# Reading the interface between a minibinder and a bacterial SPOR domain-containing protein

One leucine on a strand of the target, a bacterial SPOR domain-containing protein, offered a binder two kinds of grip: a nonpolar side chain to lean against and a backbone open to hydrogen bonding. A helical minibinder of 91 residues began by using both. All structures here were computed models, and all binding outcomes were predictions drawn from them, not measurements.

Target sequence: MELYYVSVNAQKTGEHEVHTWLCASMPNVSNRLLVGSFDNCKDALKAAKKIYAQVDGCARCCPECNKR

Starting binder: SKKEEIFKFFLENLKGGDKELYREIYEKHIEELVEEFKSGKISVEELMEKAKKLVRKHAKKRGLKLSEEEIAFYAQNIFGAVFQFVLEEEQ

Predicted structure:
Amino acid sequence: MELYYVSVNAQKTGEHEVHTWLCASMPNVSNRLLVGSFDNCKDALKAAKKIYAQVDGCARCCPECNKR
Amino acid sequence: SKKEEIFKFFLENLKGGDKELYREIYEKHIEELVEEFKSGKISVEELMEKAKKLVRKHAKKRGLKLSEEEIAFYAQNIFGAVFQFVLEEEQ
């Protein structure tokens, strides 16, 4: 179980990225929202989708949930 | 309970932060925030702004001078607890 955050800023393609708390690419505290504690990134994406229409996992910390 | 597990997990996430500040806000305000967010009275943005307002109020009461980054950090933990609790209550 880990803490997950969603970026407030969309990528140019429109997705808001989801990161784990240890991610080296984590946005600054002002540019992210803590969406909860989950066992996997799929559940974190489901939660983040309640906030943003387009979400994707960070390729670095959530590769199993990254669509790219 | 799930409520207590979520609260404890986010309290532990405050490494080095003032855990009493978070606990006081939780004890006094978390149920009202949950009700307002769950019922749709407040949006995601309004929940975050209310969390920041509560952090500023209780920090002042405790004599703590917090930067905007520290306020955002504490508010994120309050936001996350409310958000996840409402999400999981809807199962």
């Amino acid at each position: 179980m880990e803490l997950y955050y969603v970026s407030v800023n969309a990528q140019k393609t429109g997705e808001h990225e989801v990161h784990t708390w240890l991610c080296a690419s984590m946005p600054n505290v002002s540019n992210r929202l803590l969406v909860g504690s989950f066992d996997n990134c799929k559940d974190a994406l489901k939660a983040a989708k309640k906030i943003y229409a387009q979400v994707d996992g960070c390729a670095r910390c959530c590769p199993e949930c990254n669509k790219r | 309970s799930k409520k207590e597990e979520i609260f404890k997990f986010f309290l532990e996430n405050l490494k080095g932060g003032d855990k009493e500040l978070y606990r006081e806000i939780y004890e006094k305000h978390i149920e009202e925030l949950v009700e307002e967010f769950k019922s749709g009275k407040i949006s995601v943005e309004e929940l975050m702004e209310k969390a920041k307002k509560l952090v500023r109020k209780h920090a002042k009461k405790r004599g703590l001078k917090l930067s905007e980054e520290e306020i955002a950090f504490y508010a994120q933990n309050i936001f996350g607890a409310v958000f996840q609790f409402v999400l999981e209550e809807e199962q």

That leucine was L34. From the binder's fourth helix, Q76 hydrogen-bonded to the backbone of target V29, R32 and L34, F79 lay against L33 and L34, and Q84 bonded to the backbone of S37. Binder F83 and L87 reached toward a target helix carrying A47, K50 and I51, while F9, F10 and N13, on the binder's first helix, gathered around target L3.

Every change below was made in the binder, and each mutant was compared with the parent sequence, meaning the best design at that point. Changes were carried forward only where stated.

## F73V, Q76L and F83Q

Consider F73V, Q76L and F83Q together: predicted affinity dropped far below that of the parent sequence, and no reliable complex emerged. F73 had only grazed target V29, but leucine could not supply the side-chain hydrogen bonds of Q76, and glutamine put a polar group where the F83 ring had been. The blame could not be divided among them.

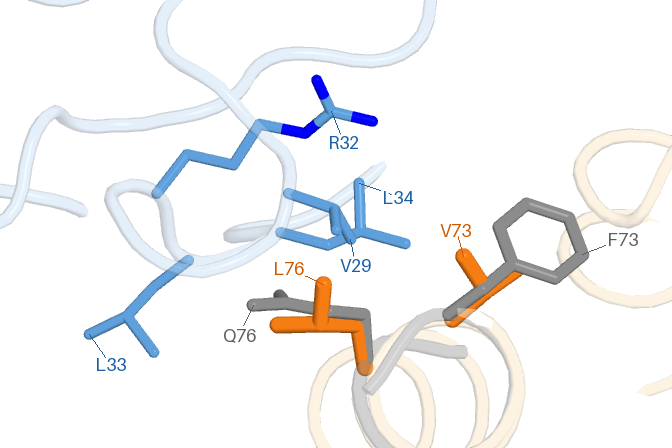
Q76L and F73V overlaid on the parent's pose near target V29, R32, L33 and L34, with old side chains gray, new ones orange and target residues blue. The close-ups each come from a single predicted structure, whose polar contacts are dashed; only those that persist from model to model count as bonds in the text.

## F83Y

When F83Y was introduced alone, the predicted verdict was severe impairment. F83 had nestled among target V35, A47, K50 and I51, and the mutant could not be placed with confidence. Tyrosine adds only a hydroxyl, which suggested that this largely nonpolar patch lacked either room or a bonding partner for it.

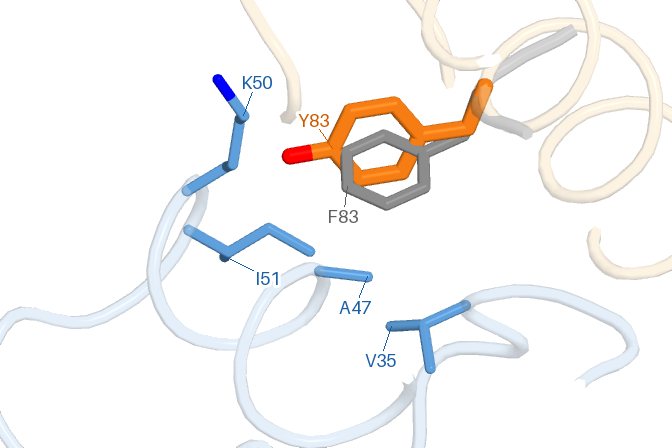
F83Y overlaid on the parent's pose among target V35, A47, K50 and I51.

## F73T, Q76N and F83T

Upon the changes F73T, Q76N and F83T, the complex was predicted to form far less readily, and its geometry became uncertain. Asparagine retained the amide that Q76 had offered the target backbone, whereas threonine was much smaller and more polar than either phenylalanine. Lost packing at position 83 was a plausible cause, though not an isolated one.

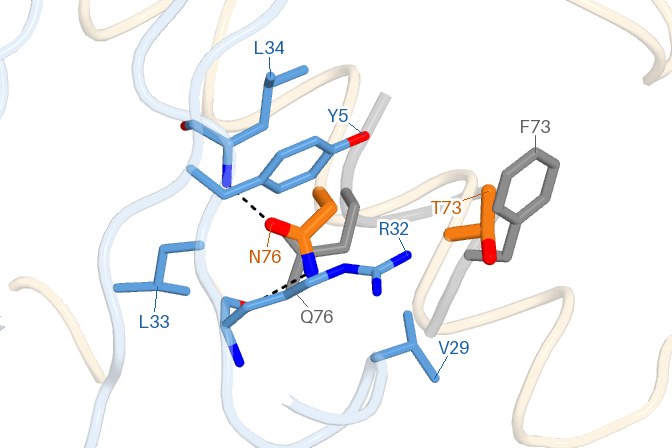
Q76N and F73T beside target Y5, V29, R32, L33 and L34.

## F10L, F83W and L87M

With F10L, F83W and L87M in place, predicted binding fell steeply, leaving no trustworthy arrangement to inspect. F10 had covered target L3, L34 and G36, and L87 had met F38, A47 and K50. All the replacements were hydrophobic, so shape and size apparently mattered too.

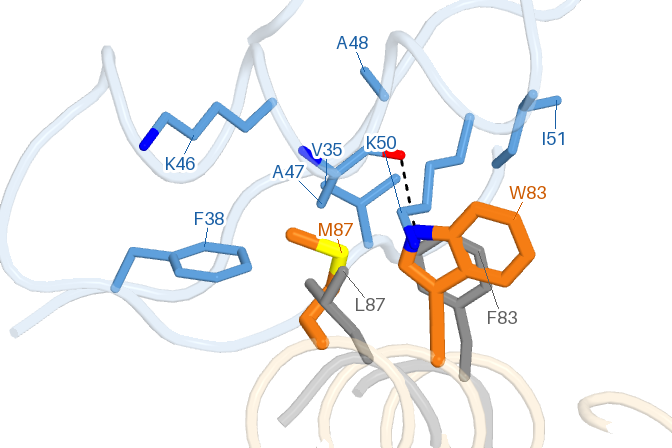
F83W and L87M near target V35, F38, A47, K50 and I51.

## F83Q

F83Q alone made a far poorer predicted binder than the parent sequence. A flexible amide replaced the ring that had bridged target V35 and the neighboring helix, and the model found no convincing fit. Burying an amide without hydrogen-bond partners is costly, which may explain why this change sufficed without F73V or Q76L.

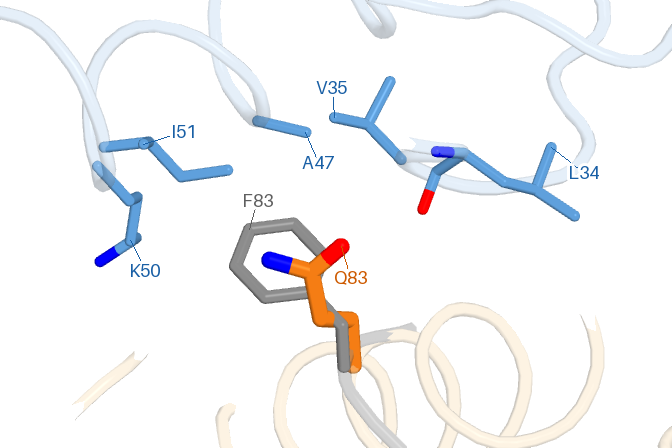
F83Q overlaid on the parent's pose beside target L34, V35, A47, K50 and I51.

## V82A

Introduced into this binder, V82A was a setback for predicted binding, though milder than the preceding ones. V82, on the fourth helix, had made no lasting contact with the target, yet the mutant lacked a dependable placement. The contacts did not explain this; perhaps valine supported the binder's own fold.

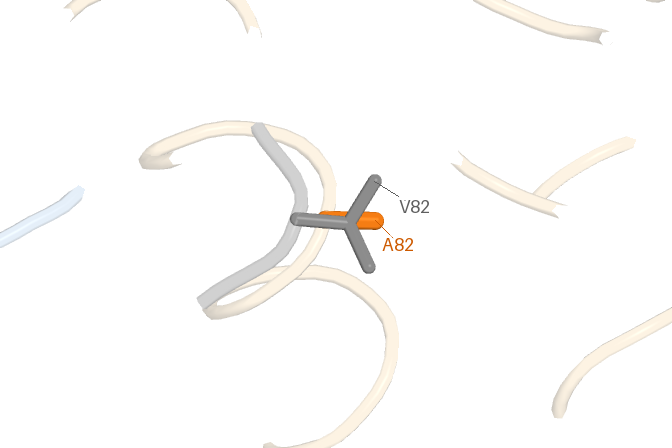
V82A, with no target residue close enough to be drawn.

## F9W, V44E and Q84L

Consider F9W, V44E and Q84L: expected affinity was greatly lowered, with no clear binding mode. Tryptophan enlarged a ring that had rested on target L3 and S37. Glutamate put a charge where V44, on the binder's third helix, had touched target I51, and leucine gave up the Q84 hydrogen bond to the S37 backbone. Any of these could have hurt.

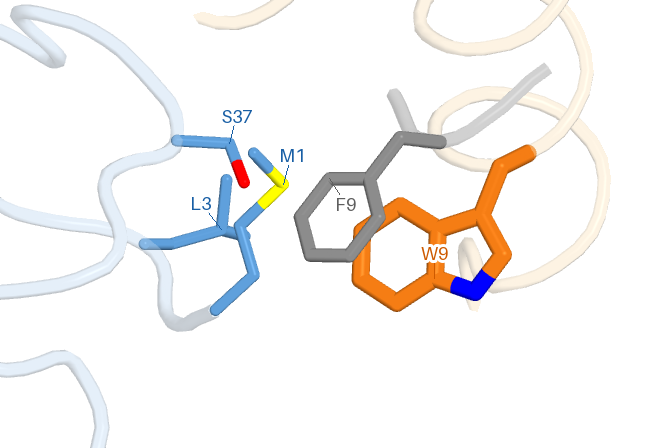
F9W overlaid on the parent's pose near target M1, L3 and S37.

## N13A, E69Q and F83Y

When N13A, E69Q and F83Y were combined, the computed verdict was heavy impairment. N13 had touched target L3 and E69 had touched V29, but their replacements could not be located reliably. Since F83Y had been so damaging alone, this mutant said little about its companions.

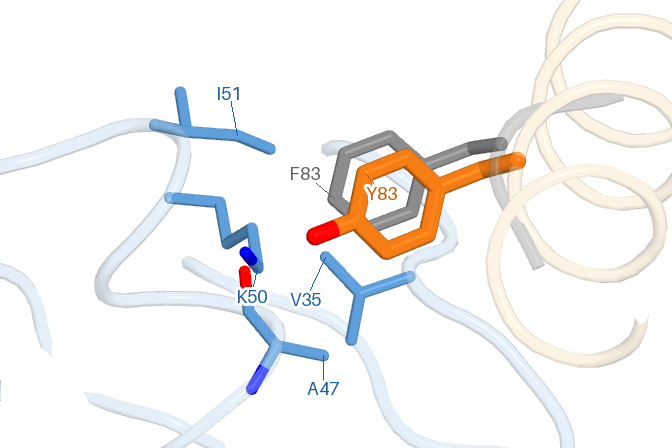
F83Y superimposed on the parent's pose, with target V35, A47, K50 and I51.

## F10Y, F83Y and Q84L

Upon the changes F10Y, F83Y and Q84L, the modeled complex formed much less readily and had no well-defined geometry. Both rings gained hydroxyls at mostly nonpolar contacts, and position 84 lost the amide that had bonded to target S37. Again, F83Y could have accounted for the result.

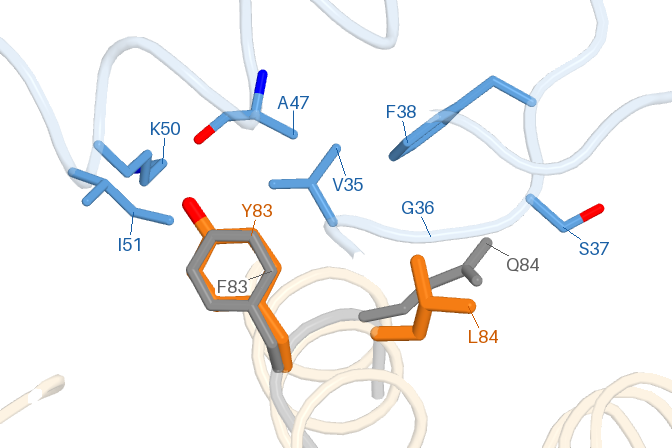
F83Y and Q84L overlaid on the parent's pose near target V35, G36, S37, A47 and I51.

## F9Y, F10G and F83Q

With F9Y, F10G and F83Q in place, predicted binding fell sharply, and the binder's position was unresolved. On top of the already harmful F83Q, glycine removed the ring covering target L3 and L34 and may have loosened the first helix. The effect of F9Y could not be separated.

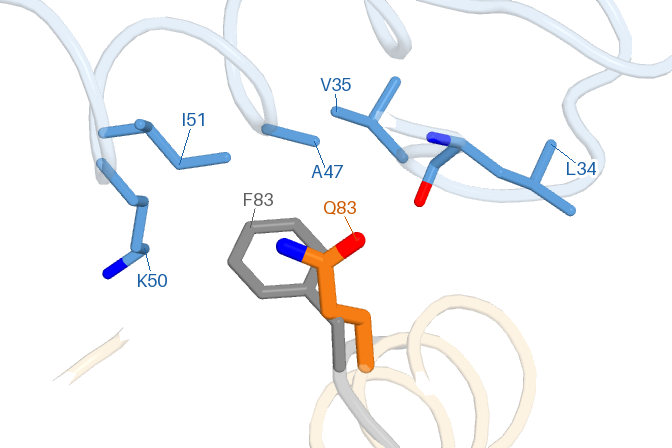
F83Q superimposed on the parent's pose, with target L34, V35, A47, K50 and I51.

## F9Y, F10D and F83M

F9Y, F10D and F83M gave a binder expected to be much poorer than the parent sequence, with no credible docked structure. Aspartate brought a charge to a position that had faced target L3 and L34. Methionine kept position 83 nonpolar without a flat ring, but its share of the loss was unknown.

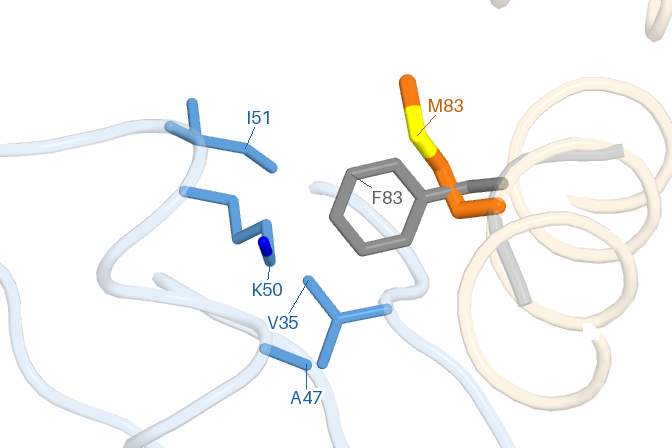
F83M overlaid on the parent's pose among target V35, A47, K50 and I51.

## F83I

Introduced by itself, F83I was a major setback for predicted binding. The contacts with target V35, A47, K50 and I51 gave way to an uncertain placement. Isoleucine is hydrophobic but shorter and branched near the backbone, so the patch probably needed the reach and flatness of phenylalanine as well.

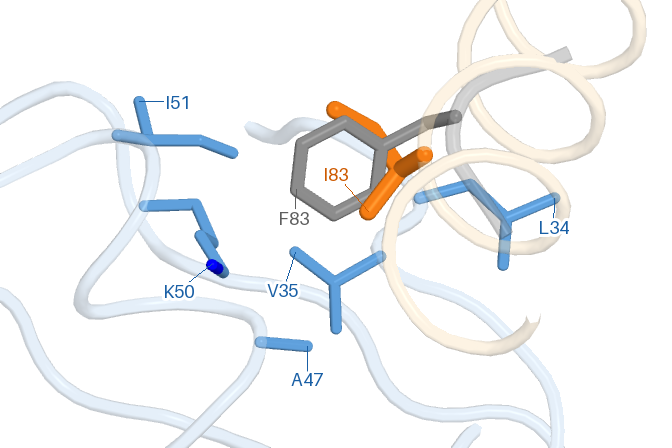
F83I beside target L34, V35, A47, K50 and I51.

## F79Y, G80N and L87M

Consider F79Y, G80N and L87M: predicted affinity was much lower, and no reliable complex appeared even with F83 intact. Tyrosine added a hydroxyl to the ring lying on target L33 and L34, and methionine altered the side chain facing F38, A47 and K50. Binder G80 had just skimmed target L34, so asparagine may have crowded the strand. None of the three was isolated.

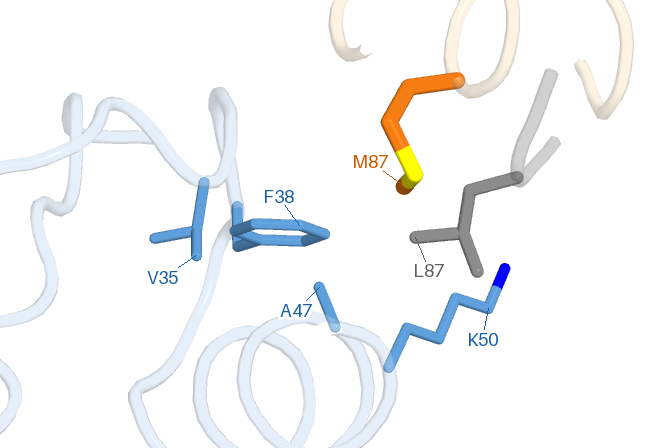
L87M near target V35, F38, A47 and K50.

## N77F

When N77F was introduced, the predicted verdict was a large improvement. N77, on the fourth helix, had only brushed target L34, whereas F77 packed against both L3 and L34. The ring likely buried leucine surface that the small polar side chain had left uncovered.

Elsewhere, binder F9 gained contact with target E2, and Q84 added a hydrogen bond to S37, hinting that the surrounding interface had settled more snugly. This mutant replaced the starting design as the parent sequence.

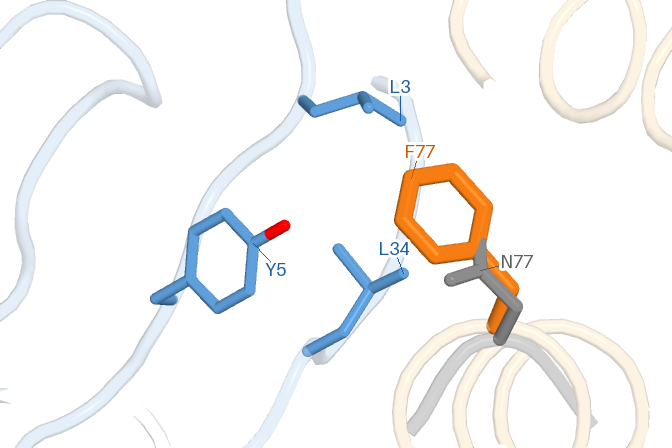
N77F beside target L3, Y5 and L34.

## N13Y, E32K and Q76N

Upon the changes N13Y, E32K and Q76N, the complex was predicted to form about as readily as with the new parent sequence. Y13 kept the contact with target L3 and also reached W21, while binder position 32, on the second helix, stayed out of the interface. N76 preserved the backbone hydrogen bonds of Q76 and rested on target L33 and L34 instead of R32 and L33.

Binder E69 gained contact with target V29, but F9 lost E2 and K15 lost W21. Gains and losses may have canceled, and the changes were not kept.

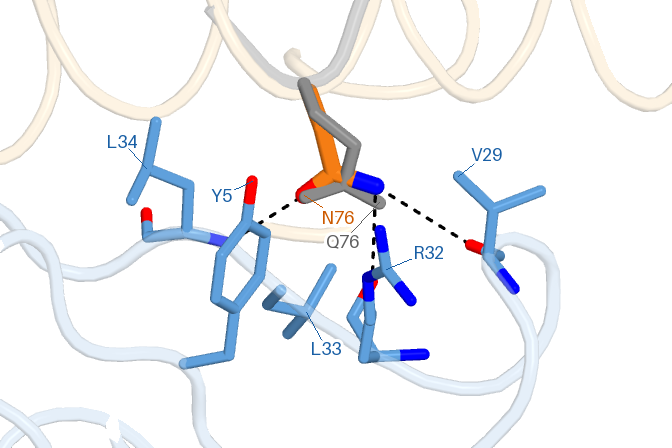
Q76N beside target Y5, V29, R32, L33 and L34.

## F9A, G80Q and F83N

With F9A, G80Q and F83N in place, predicted binding fell drastically, and the binder had no settled position. Alanine removed a ring spanning target M1, E2, L3 and S37, glutamine added bulk next to L34, and asparagine offered a short polar group to the patch F83 had filled. Whichever mattered most, F77 did not compensate.

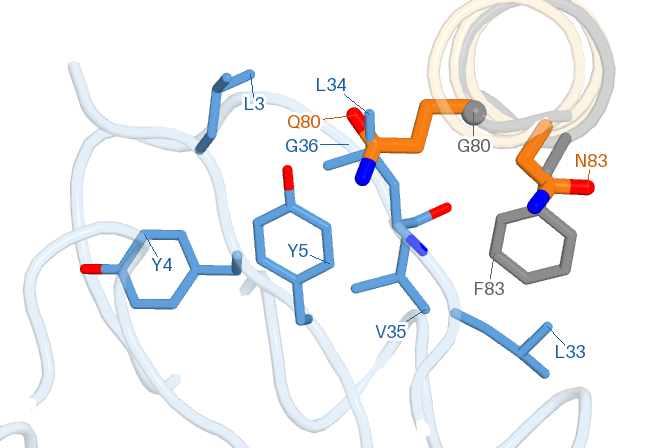
F83N and G80Q overlaid on the parent's pose near target L3, L33, L34, V35 and G36.

## E45K, Q76N and L87F

E45K, Q76N and L87F gave a binder predicted to be better than the parent sequence. F87 kept the leucine's contacts with target F38, A47 and K50 and extended to K46. N76 again bonded to the backbone of V29, R32 and L34, and binder E69 again picked up target V29. Position 45, on the binder's third helix, made no persistent contact before or after.

The broader ring at position 87 was a plausible source of the gain, but contributions from the charge reversal or the shorter amide could not be excluded. All three changes joined N77F in the parent sequence.

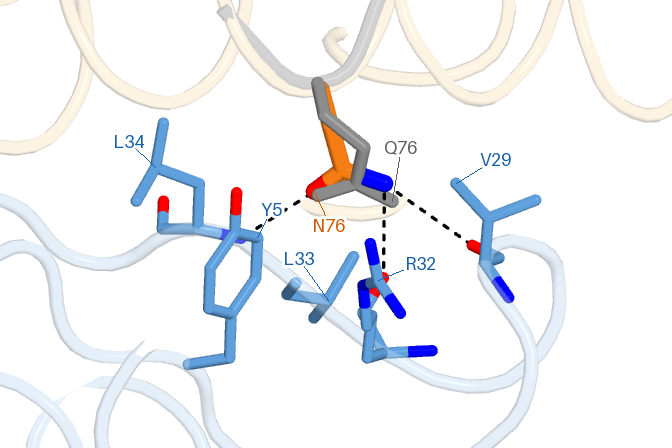
Q76N with target Y5, V29, R32, L33 and L34 around it.

## E69A, F83V and Q91Y

Introduced together, E69A, F83V and Q91Y were a large setback for predicted binding. V83 still touched target V35 but no longer reached A47, K50 or I51, and A69 scarcely met V29, on which E69 had rested. At the binder's end, Y91 lay against target K46, whereas Q91 had grazed K50.

The neighbors shifted too: binder F79 traded target L34 for I51, F87 lost K50, and F10 and Q84 picked up S37 and F38, respectively. Valine's failure to span the gap from strand to helix was the likeliest cause, in keeping with F83I, though it was not isolated. The parent sequence stood.

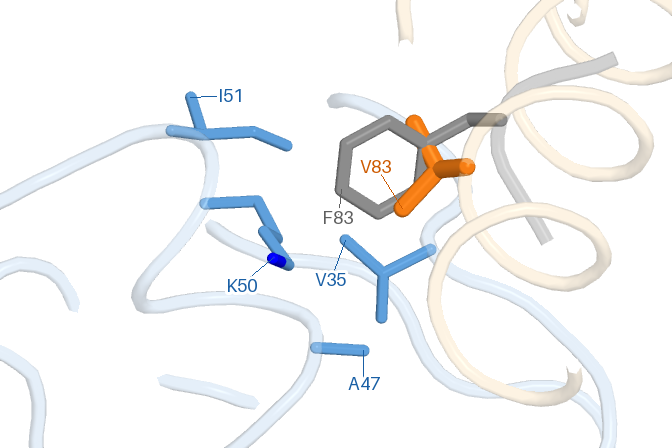
F83V among target V35, A47, K50 and I51.

## The final design and what this target wanted

The best design carried E45K, Q76N, N77F and L87F. It had a confidently modeled interface and was predicted to bind far better than the starting binder.

Final binder: SKKEEIFKFFLENLKGGDKELYREIYEKHIEELVEEFKSGKISVKELMEKAKKLVRKHAKKRGLKLSEEEIAFYANFIFGAVFQFVFEEEQ

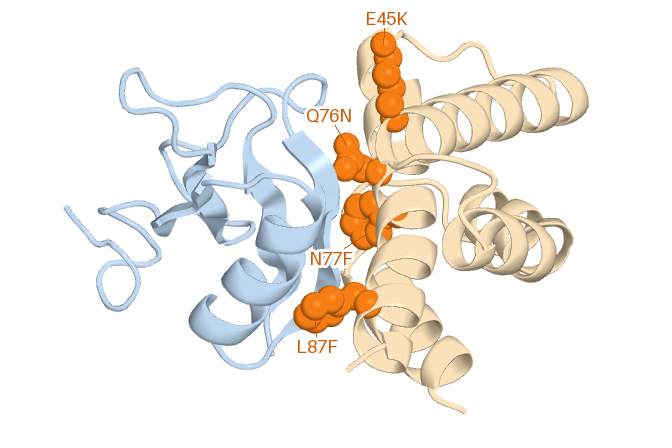
The whole final complex, with the target pale blue, the binder pale orange and the side chains changed by E45K, Q76N, N77F and L87F as orange spheres.

The predictions favored a fourth helix that combined aromatic packing with hydrogen bonds to the target backbone. The clearest preferences were for phenylalanine at binder position 83, bridging target V35 and the helix bearing A47, K50 and I51, and at position 77, covering L3 and L34. Phenylalanine at 87 was also favored, though only as part of a combination. An amide at 76, either asparagine or glutamine, engaged the backbone of target V29, R32 and L34, and Q84 did the same at S37. Binder F9, F10, V44 and F79 completed the nonpolar face, but their individual importance remained uncertain.

Above all, the predictions argued against replacing F83, since every mutant that did so fared far worse, whether the substitute was polar, aliphatic or a larger aromatic. They also disfavored trimming V82 to alanine, despite its lack of steady target contact. More tentatively, they warned against charges at binder positions 10 and 44, bulk in place of G80, and loss of the amides at 76 and 84.